Interviewer: What is the target, and where does the binder sit?

Designer: It is an Xcc1710-like domain-containing protein from Gammaproteobacteria. The site spans a strand, a helix and nearby loops, and the binder is a 63-residue minibinder. Every structure and binding outcome here is a computational estimate, with nothing measured.

Interviewer: The target sequence is: MHFAQDRNTGSYAIRGYGPGEIRINEEIYRESLVISATRLSTDWPPESMAELRAEHIDSLLEMQPEILVLGTGAQLRFPEAAILHRVQSAGVGLEVMDTAAACRTFAVLASEDRNVVAALMMI

The starting binder is: HSEEARRLMEALRRAGGLSEEVIDQIAEQVDLAPGPLTIRVGRYIIKVSFVNGEKVVELFILQ

Modelled complex:
């Protein structure tokens, strides 16, 4: 059914990654980004975990994810309690990992049709 | 750190794969947790629950 594919908004897939870049569909990104199966944004302000504040979580929660995957950059960094509290208060599952692992985790969860949002600091 | 946090730190050290800095950050945030949470960090799942008002911390290791 060709016309049914025109209504499929599951259009964003992570195709690869390396130092300083993430490939989404046919494009390369070199800045922090937020991705779900149907949305992609480079408007997310923090470029590193050091810049991440609890208010930056609010825009992610507005996407109403079941699972929020936080990619912390090249290396794993654990978020401050204010971040954990904001996500916990919304009843959202939080998964924290370095960004390479986050890319792989997002791909798996999205392929299982899970409601996942990944917020990715660049590698 | 609380007794629960210290037990968690020792378990994380035995499992390997995390720096002392990250382990200390985890312990601090577990102590600060005001209510139940389940969080995946790397290959670990950390679950904080409250049983009769007492904080209980569990660690699960993903293969």
């Amino acid at each position: 059914m060709h016309f049914a594919q025109d209504r499929n908004t599951g259009s964003y897939a992570i195709r690869g990654y390396g130092p300083g870049e993430i490939r989404i569909n046919e494009e390369i990104y070199r800045e922090s980004l937020v991705i779900s199966a149907t949305r992609l944004s480079t408007d997310w302000p923090p470029e590193s975990m050091a810049e991440l504040r609890a208010e930056h979580i609010d825009s992610l929660l507005e996407m109403q994810p079941e699972i929020l995957v936080l990619g912390t950059g090249a290396q794993l960094r654990f978020p401050e309690a204010a971040i954990l509290h904001r996500v916990q208060s919304a009843g959202v599952g939080l998964e924290v990992m370095d960004t390479a692992a986050a890319c792989r985790t997002f791909a798996v969860l999205a392929s299982e049709d899970r409601n996942v949002v990944a917020a990715l600091m660049m590698i | 750190h609380s007794e629960e946090a210290r037990r968690l730190m020792e378990a994380l050290r035995r499992a390997g794969g995390l720096s002392e800095e990250v382990i200390d950050q985890i312990a601090e945030q577990v102590d600060l947790a005001p209510g139940p949470l389940t969080i995946r960090v790397g290959r670990y799942i950390i679950k904080v629950s409250f049983v009769n008002g007492e904080k209980v911390v569990e660690l699960f290791i993903l293969q």

How do they meet?

Designer: The binder's second helix lays Val22 against target Leu76, and Ile26 and Gln29 against target Phe78. A loop passes target His85, then the binder's first strand forms backbone hydrogen bonds with target Leu94 and Val96.

Interviewer: What happens with glutamine 29 to arginine and proline 36 to serine?

Designer: The variant is predicted to bind worse. Binder Gln29 originally touches target Phe78, Glu80 and Ala81 and hydrogen-bonds to Ala81's backbone, while binder loop residue Pro36 grazes target Gln88. The variant cannot be placed reliably, so its contacts offer no explanation.

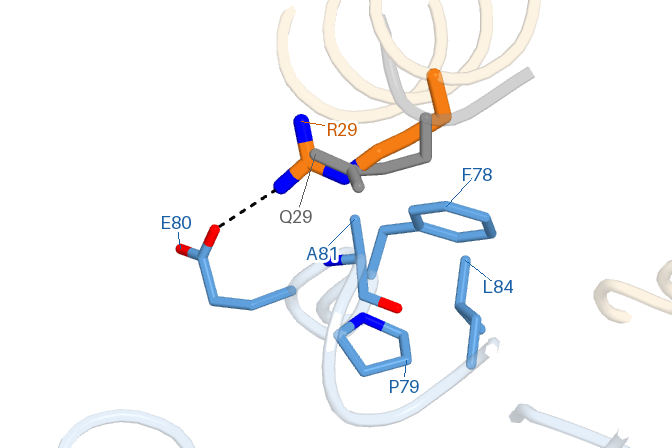
Glutamine 29 to arginine near target Phe78, Glu80 and Ala81, with the old side chain gray, the new one orange and target residues blue. Each close-up shows one of several predicted models, with close polar atoms joined by dashes; the text goes by what most predictions agree on, which may be fewer bonds.

Interviewer: And glutamine 25 to isoleucine with valine 41 to tryptophan?

Designer: Computed binding goes down. Beforehand, Gln25 in the binder's helix skims target Phe78, and Val41 in its strand rests against target Leu76 and Phe78. Tryptophan may be too bulky there, though the new arrangement is uncertain.

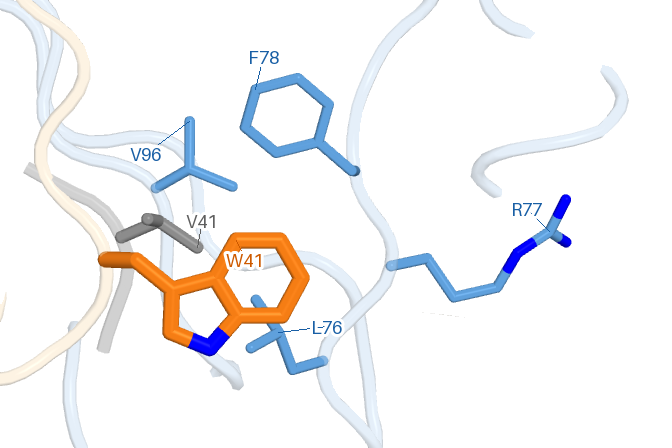
Valine 41 to tryptophan, overlaid on the earlier pose, near target Leu76, Phe78 and Val96.

Interviewer: What about glutamine 25 to isoleucine alone?

Designer: Predicted binding is about unchanged, so the starting sequence remains the working design. Isoleucine meets target Phe78 more fully, but the binder shifts, gaining a hydrogen bond to target Leu94 and losing the one to Ala81. This points to tryptophan as the likelier problem in the previous pair.

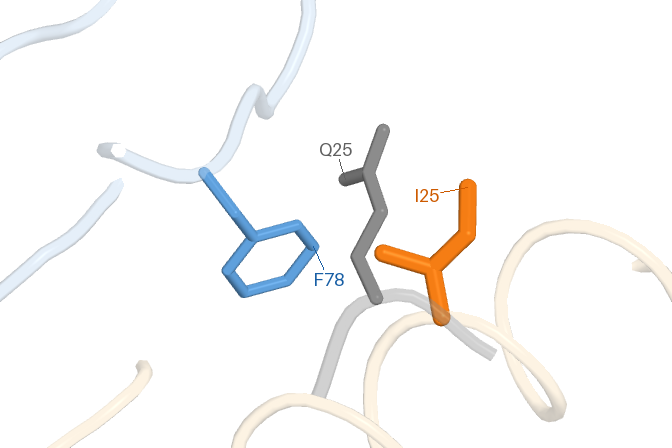
Glutamine 25 to isoleucine beside target Phe78.

Interviewer: How do glutamine 29 to lysine and isoleucine 39 to leucine fare?

Designer: They bring a predicted loss. The binder's strand originally fits Ile39 among target Phe78, Leu84, Leu94 and Val96. Leucine branches differently and may fit that hydrophobic patch poorly, or lysine may disturb glutamine's contacts. Without a dependable pose, both remain guesses.

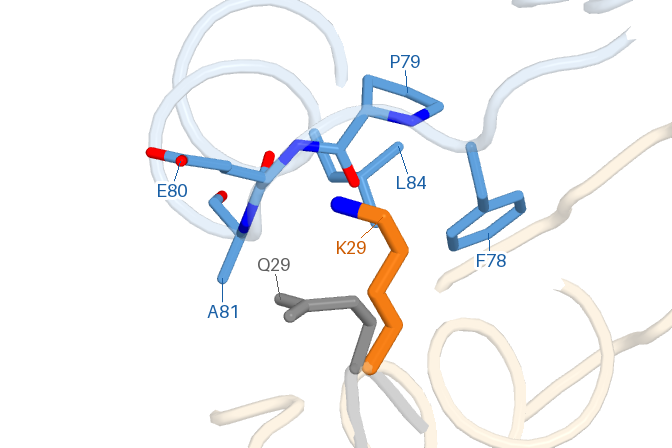
Glutamine 29 to lysine, overlaid on the earlier pose, near target Phe78, Glu80 and Ala81.

Interviewer: And glutamine 25 to isoleucine with leucine 37 to glutamine?

Designer: The modelled interface deteriorates, and the binder's placement becomes unclear. Leu37, on the binder's strand, previously lies against target Gln88. Since the mutation at 25 is neutral alone, making position 37 polar is the more probable cause.

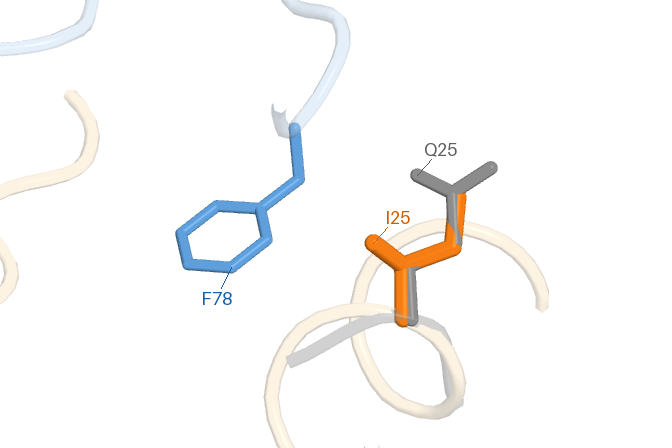
Glutamine 25 to isoleucine, overlaid on the earlier pose, beside target Phe78.

Interviewer: What comes of valine 22 to isoleucine and glycine 42 to proline?

Designer: A large predicted gain, and both enter the working design. Binder Ile22 lightly touches target Leu76 and Phe78, where valine leaned on Leu76. In the binder's loop, Pro42 loses glycine's backbone hydrogen bond to target Val96. The pose shifts: binder Gln29 bonds to the backbone of target Pro79 instead of Ala81, and binder Pro34 reaches target Leu84 and Gln88. The mutated residues' own contacts do not explain the gain, so the repositioning may.

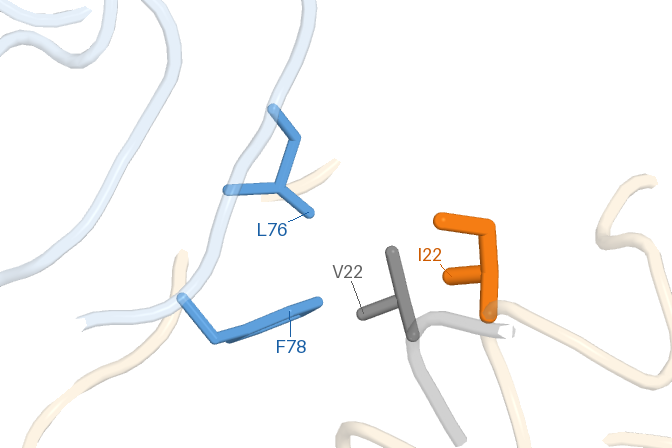
Valine 22 to isoleucine near target Leu76 and Phe78.

Interviewer: How about glycine 35 to asparagine with arginine 40 to leucine?

Designer: Computed binding falls steeply, leaving no trustworthy pose. In the working design, the loop backbone at Gly35 hydrogen-bonds to target Gln88, while strand residue Arg40 forms a salt bridge with target Glu95 and touches Met97. Leucine cannot pair with that negative charge, and asparagine may restrict the loop. Either could matter.

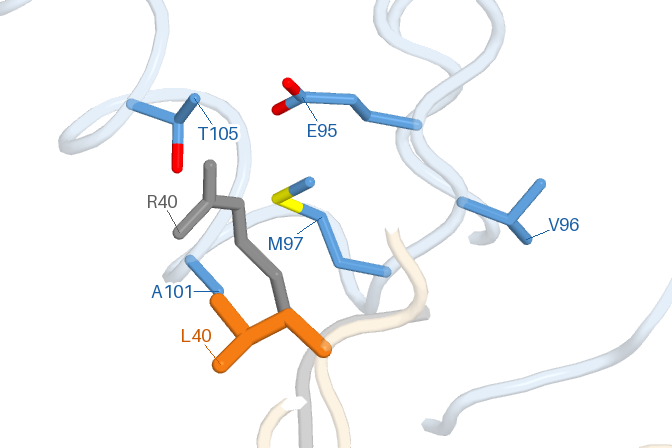
Arginine 40 to leucine near target Glu95, Val96 and Met97.

Interviewer: And proline 34 to phenylalanine?

Designer: This variant is predicted to bind better, and Phe34 is carried forward. Proline in this binder loop contacts target Leu84, His85 and Gln88. Phenylalanine covers His85, Gln88 and Ser89, and its backbone hydrogen-bonds to Gln88. The broad ring plausibly suits this helix surface, and removing proline may also free the backbone.

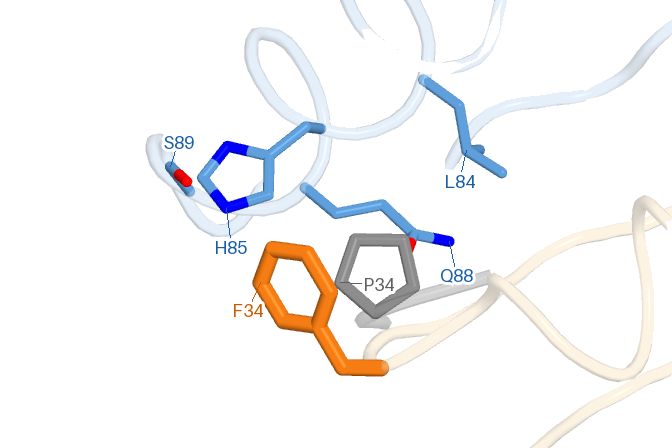
Proline 34 to phenylalanine near target Leu84, His85, Gln88 and Ser89.

Interviewer: What about phenylalanine 34 to tryptophan with leucine 37 to threonine?

Designer: The modelled interface deteriorates sharply. Binder Trp34 keeps target His85 and the backbone bond to Gln88, but no longer lies against Gln88 and Ser89. Binder Thr37 trades leucine's contact with target Leu94 for a hydrogen bond to Gln88. The binder's backbone also gains a bond from Leu32 to target His85 and loses one from Pro36 to target Gln88. The new polar contacts apparently cannot replace what is lost.

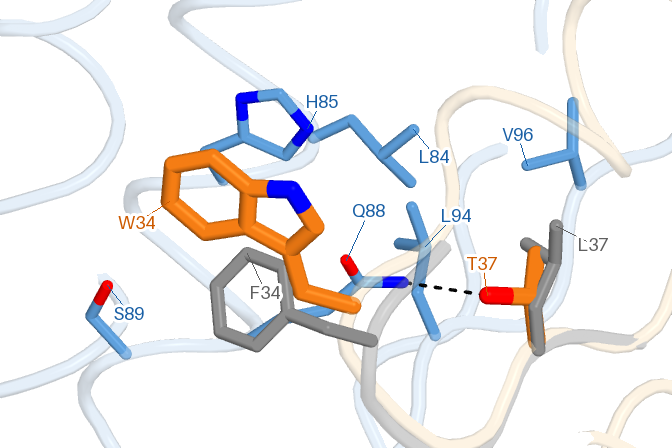
Phenylalanine 34 to tryptophan and leucine 37 to threonine near target His85, Gln88, Ser89 and Leu94.

Interviewer: And isoleucine 22 to tryptophan with leucine 37 to glutamine?

Designer: That gives a large predicted loss. Binder Trp22 adds target Leu76 to isoleucine's contact with Phe78. However, binder Gln37 only brushes target Leu94 and its neighbours, where leucine sat firmly, and binder Pro36 loses its bond to target Gln88. Suspicion again falls on a polar residue at 37, although no variant isolates it.

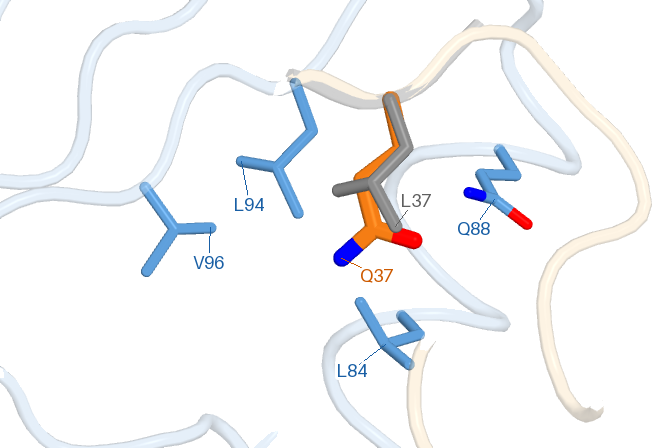
Leucine 37 to glutamine near target Leu84, Gln88, Leu94 and Val96.

Interviewer: What do isoleucine 26 to tryptophan and arginine 40 to methionine do?

Designer: Together they are predicted to be very harmful. Binder Ile26 normally sits against target Phe78, where tryptophan could crowd it, and methionine cannot keep arginine's salt bridge to target Glu95. The modelled complex is too uncertain to separate these possibilities.

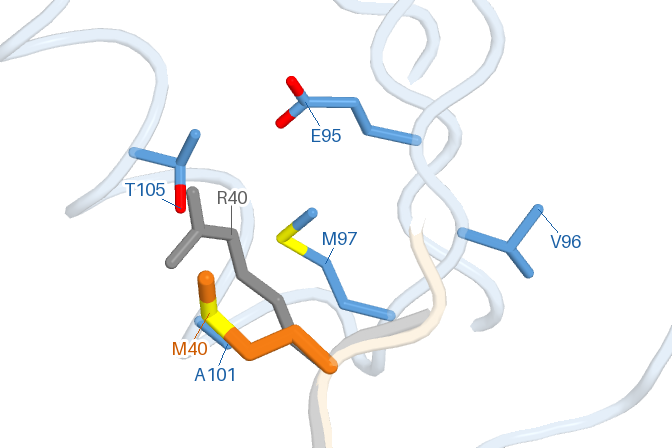
Arginine 40 to methionine near target Glu95, Val96 and Met97.

Interviewer: And proline 42 to glycine, the starting residue?

Designer: Computed binding goes up, so the working design takes glycine back. Neither residue holds a consistent contact with the target here, so contacts do not explain it; glycine may simply relax the loop. It also suggests that binder Ile22 drove the earlier paired gain, though the background now differs.

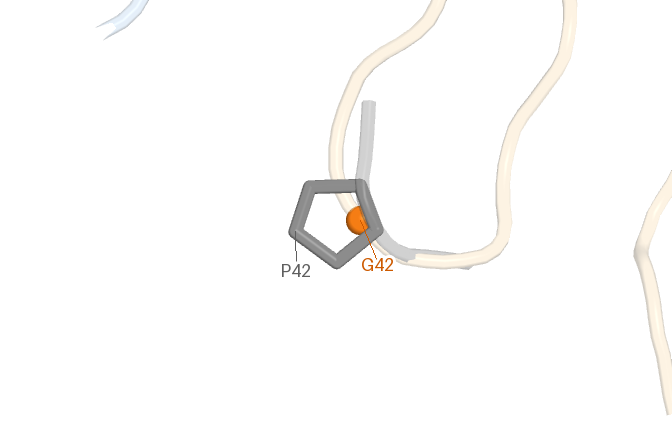
Proline 42 to glycine, with no target residue near enough to draw.

Interviewer: How does proline 36 to serine do alone?

Designer: It is predicted to be harmless, with no real gain, and proline stays. Both residues hydrogen-bond through their backbone to target Gln88 and Leu94, which probably makes the side chain less important.

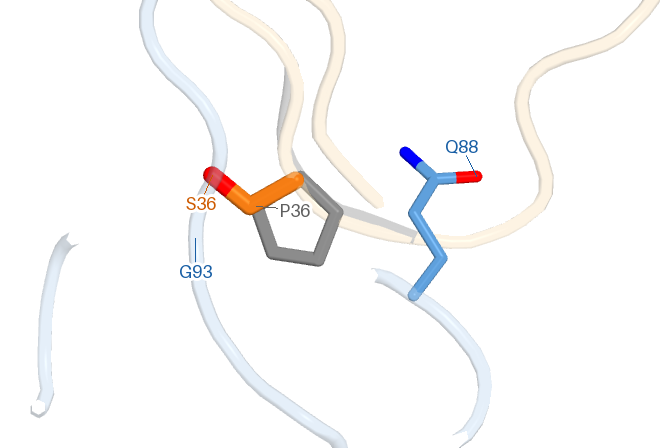
Proline 36 to serine near target Gln88 and Gly93.

Interviewer: And threonine 38 to isoleucine?

Designer: Computed binding holds about level, so threonine remains. This binder strand position keeps its backbone bonds to target Leu94 and Val96 and its contact with Glu95. Both side chains are beta-branched, a shape that suits strands, and the hydroxyl seems dispensable.

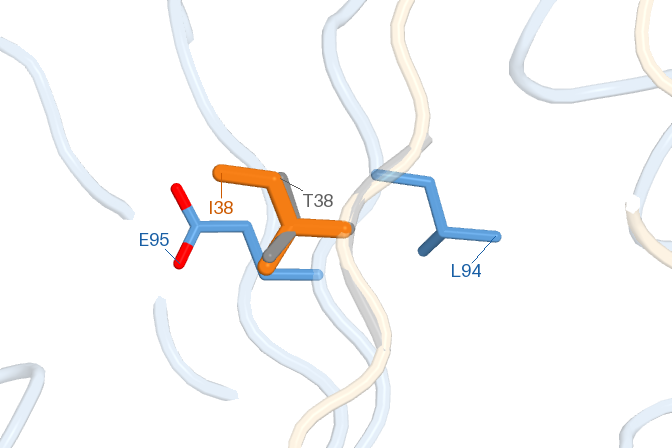
Threonine 38 to isoleucine near target Leu94 and Glu95.

Interviewer: What about valine 41 to threonine?

Designer: There is essentially no predicted change, and valine is retained. Threonine has a similar size and rests against target Leu76 just as valine does. Alongside the earlier tryptophan variant, this hints that size matters more here than strict hydrophobicity.

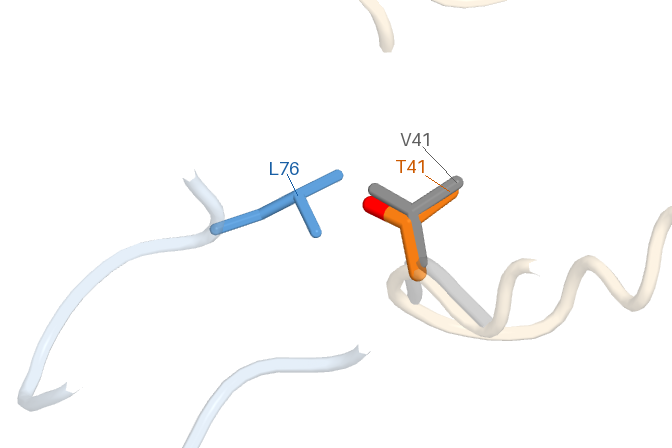
Valine 41 to threonine beside target Leu76.

Interviewer: And phenylalanine 34 to glutamate?

Designer: The variant is predicted to bind far worse. Glutamate keeps none of phenylalanine's contacts with target His85, Gln88 and Ser89, and binder Leu32 leaves target Ala81. A charged side chain presumably prefers water to the surface the ring covered.

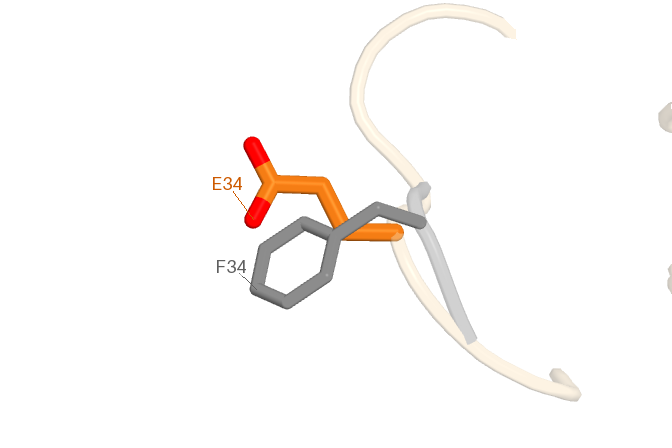
Phenylalanine 34 to glutamate, with the old binder overlaid on the new pose and no target residue near enough to draw.

Interviewer: What happens with isoleucine 26 to aspartate and leucine 37 to valine?

Designer: The predicted loss is large, and no reliable arrangement emerges. Aspartate puts a charge where binder Ile26 met target Phe78, while valine may be too short to reach target Leu94 as leucine did. Their separate effects are unknown.

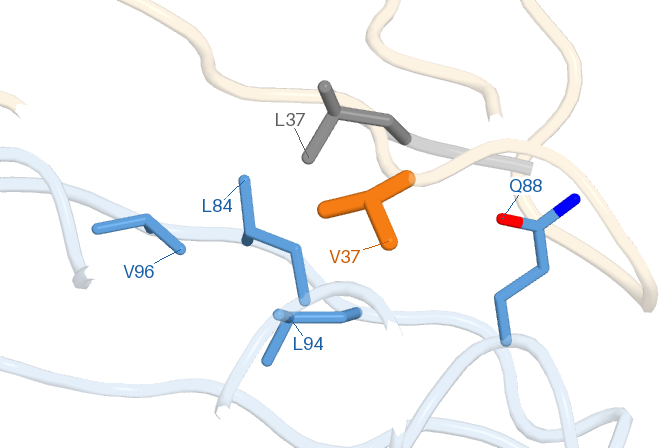
Leucine 37 to valine near target Leu84, Gln88, Leu94 and Val96.

Interviewer: Which design comes out best overall?

Designer: The one carrying valine 22 to isoleucine and proline 34 to phenylalanine. It is predicted to bind far better than the start, with a confidently modelled interface. Its sequence is: HSEEARRLMEALRRAGGLSEEIIDQIAEQVDLAFGPLTIRVGRYIIKVSFVNGEKVVELFILQ

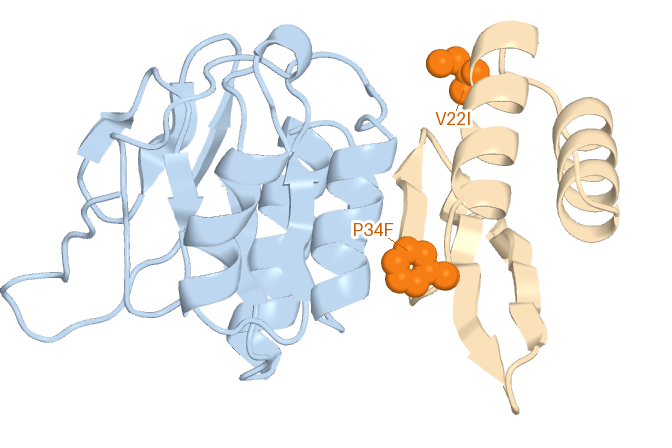
The final complex, with the target pale blue, the binder pale orange and the side chains that differ from the start as orange spheres.

Interviewer: So what does this target want from a binder?

Designer: The predictions favor backbone pairing with target Leu94 and Val96, supplied by binder positions 36, 38 and 40. Around target Phe78, they favor hydrophobic isoleucines at binder positions 22, 26 and 39, with binder Gln29 bonding to the backbone of target Pro79. The clearest side-chain preference is phenylalanine at binder position 34, across target His85, Gln88 and Ser89. Binder Leu37 against target Leu94 and binder Arg40 opposite target Glu95 also look worth keeping, although that evidence, like that around Phe78, comes from paired mutations.

The binder is predicted to tolerate Ile25, Ser36, Ile38 and Thr41 individually. The predictions argue against glutamate at 34 and, less directly, against lysine or arginine at 29, a polar or shorter residue at 37, charge or bulk at 26, bulk at 41, and losing the positive charge at 40.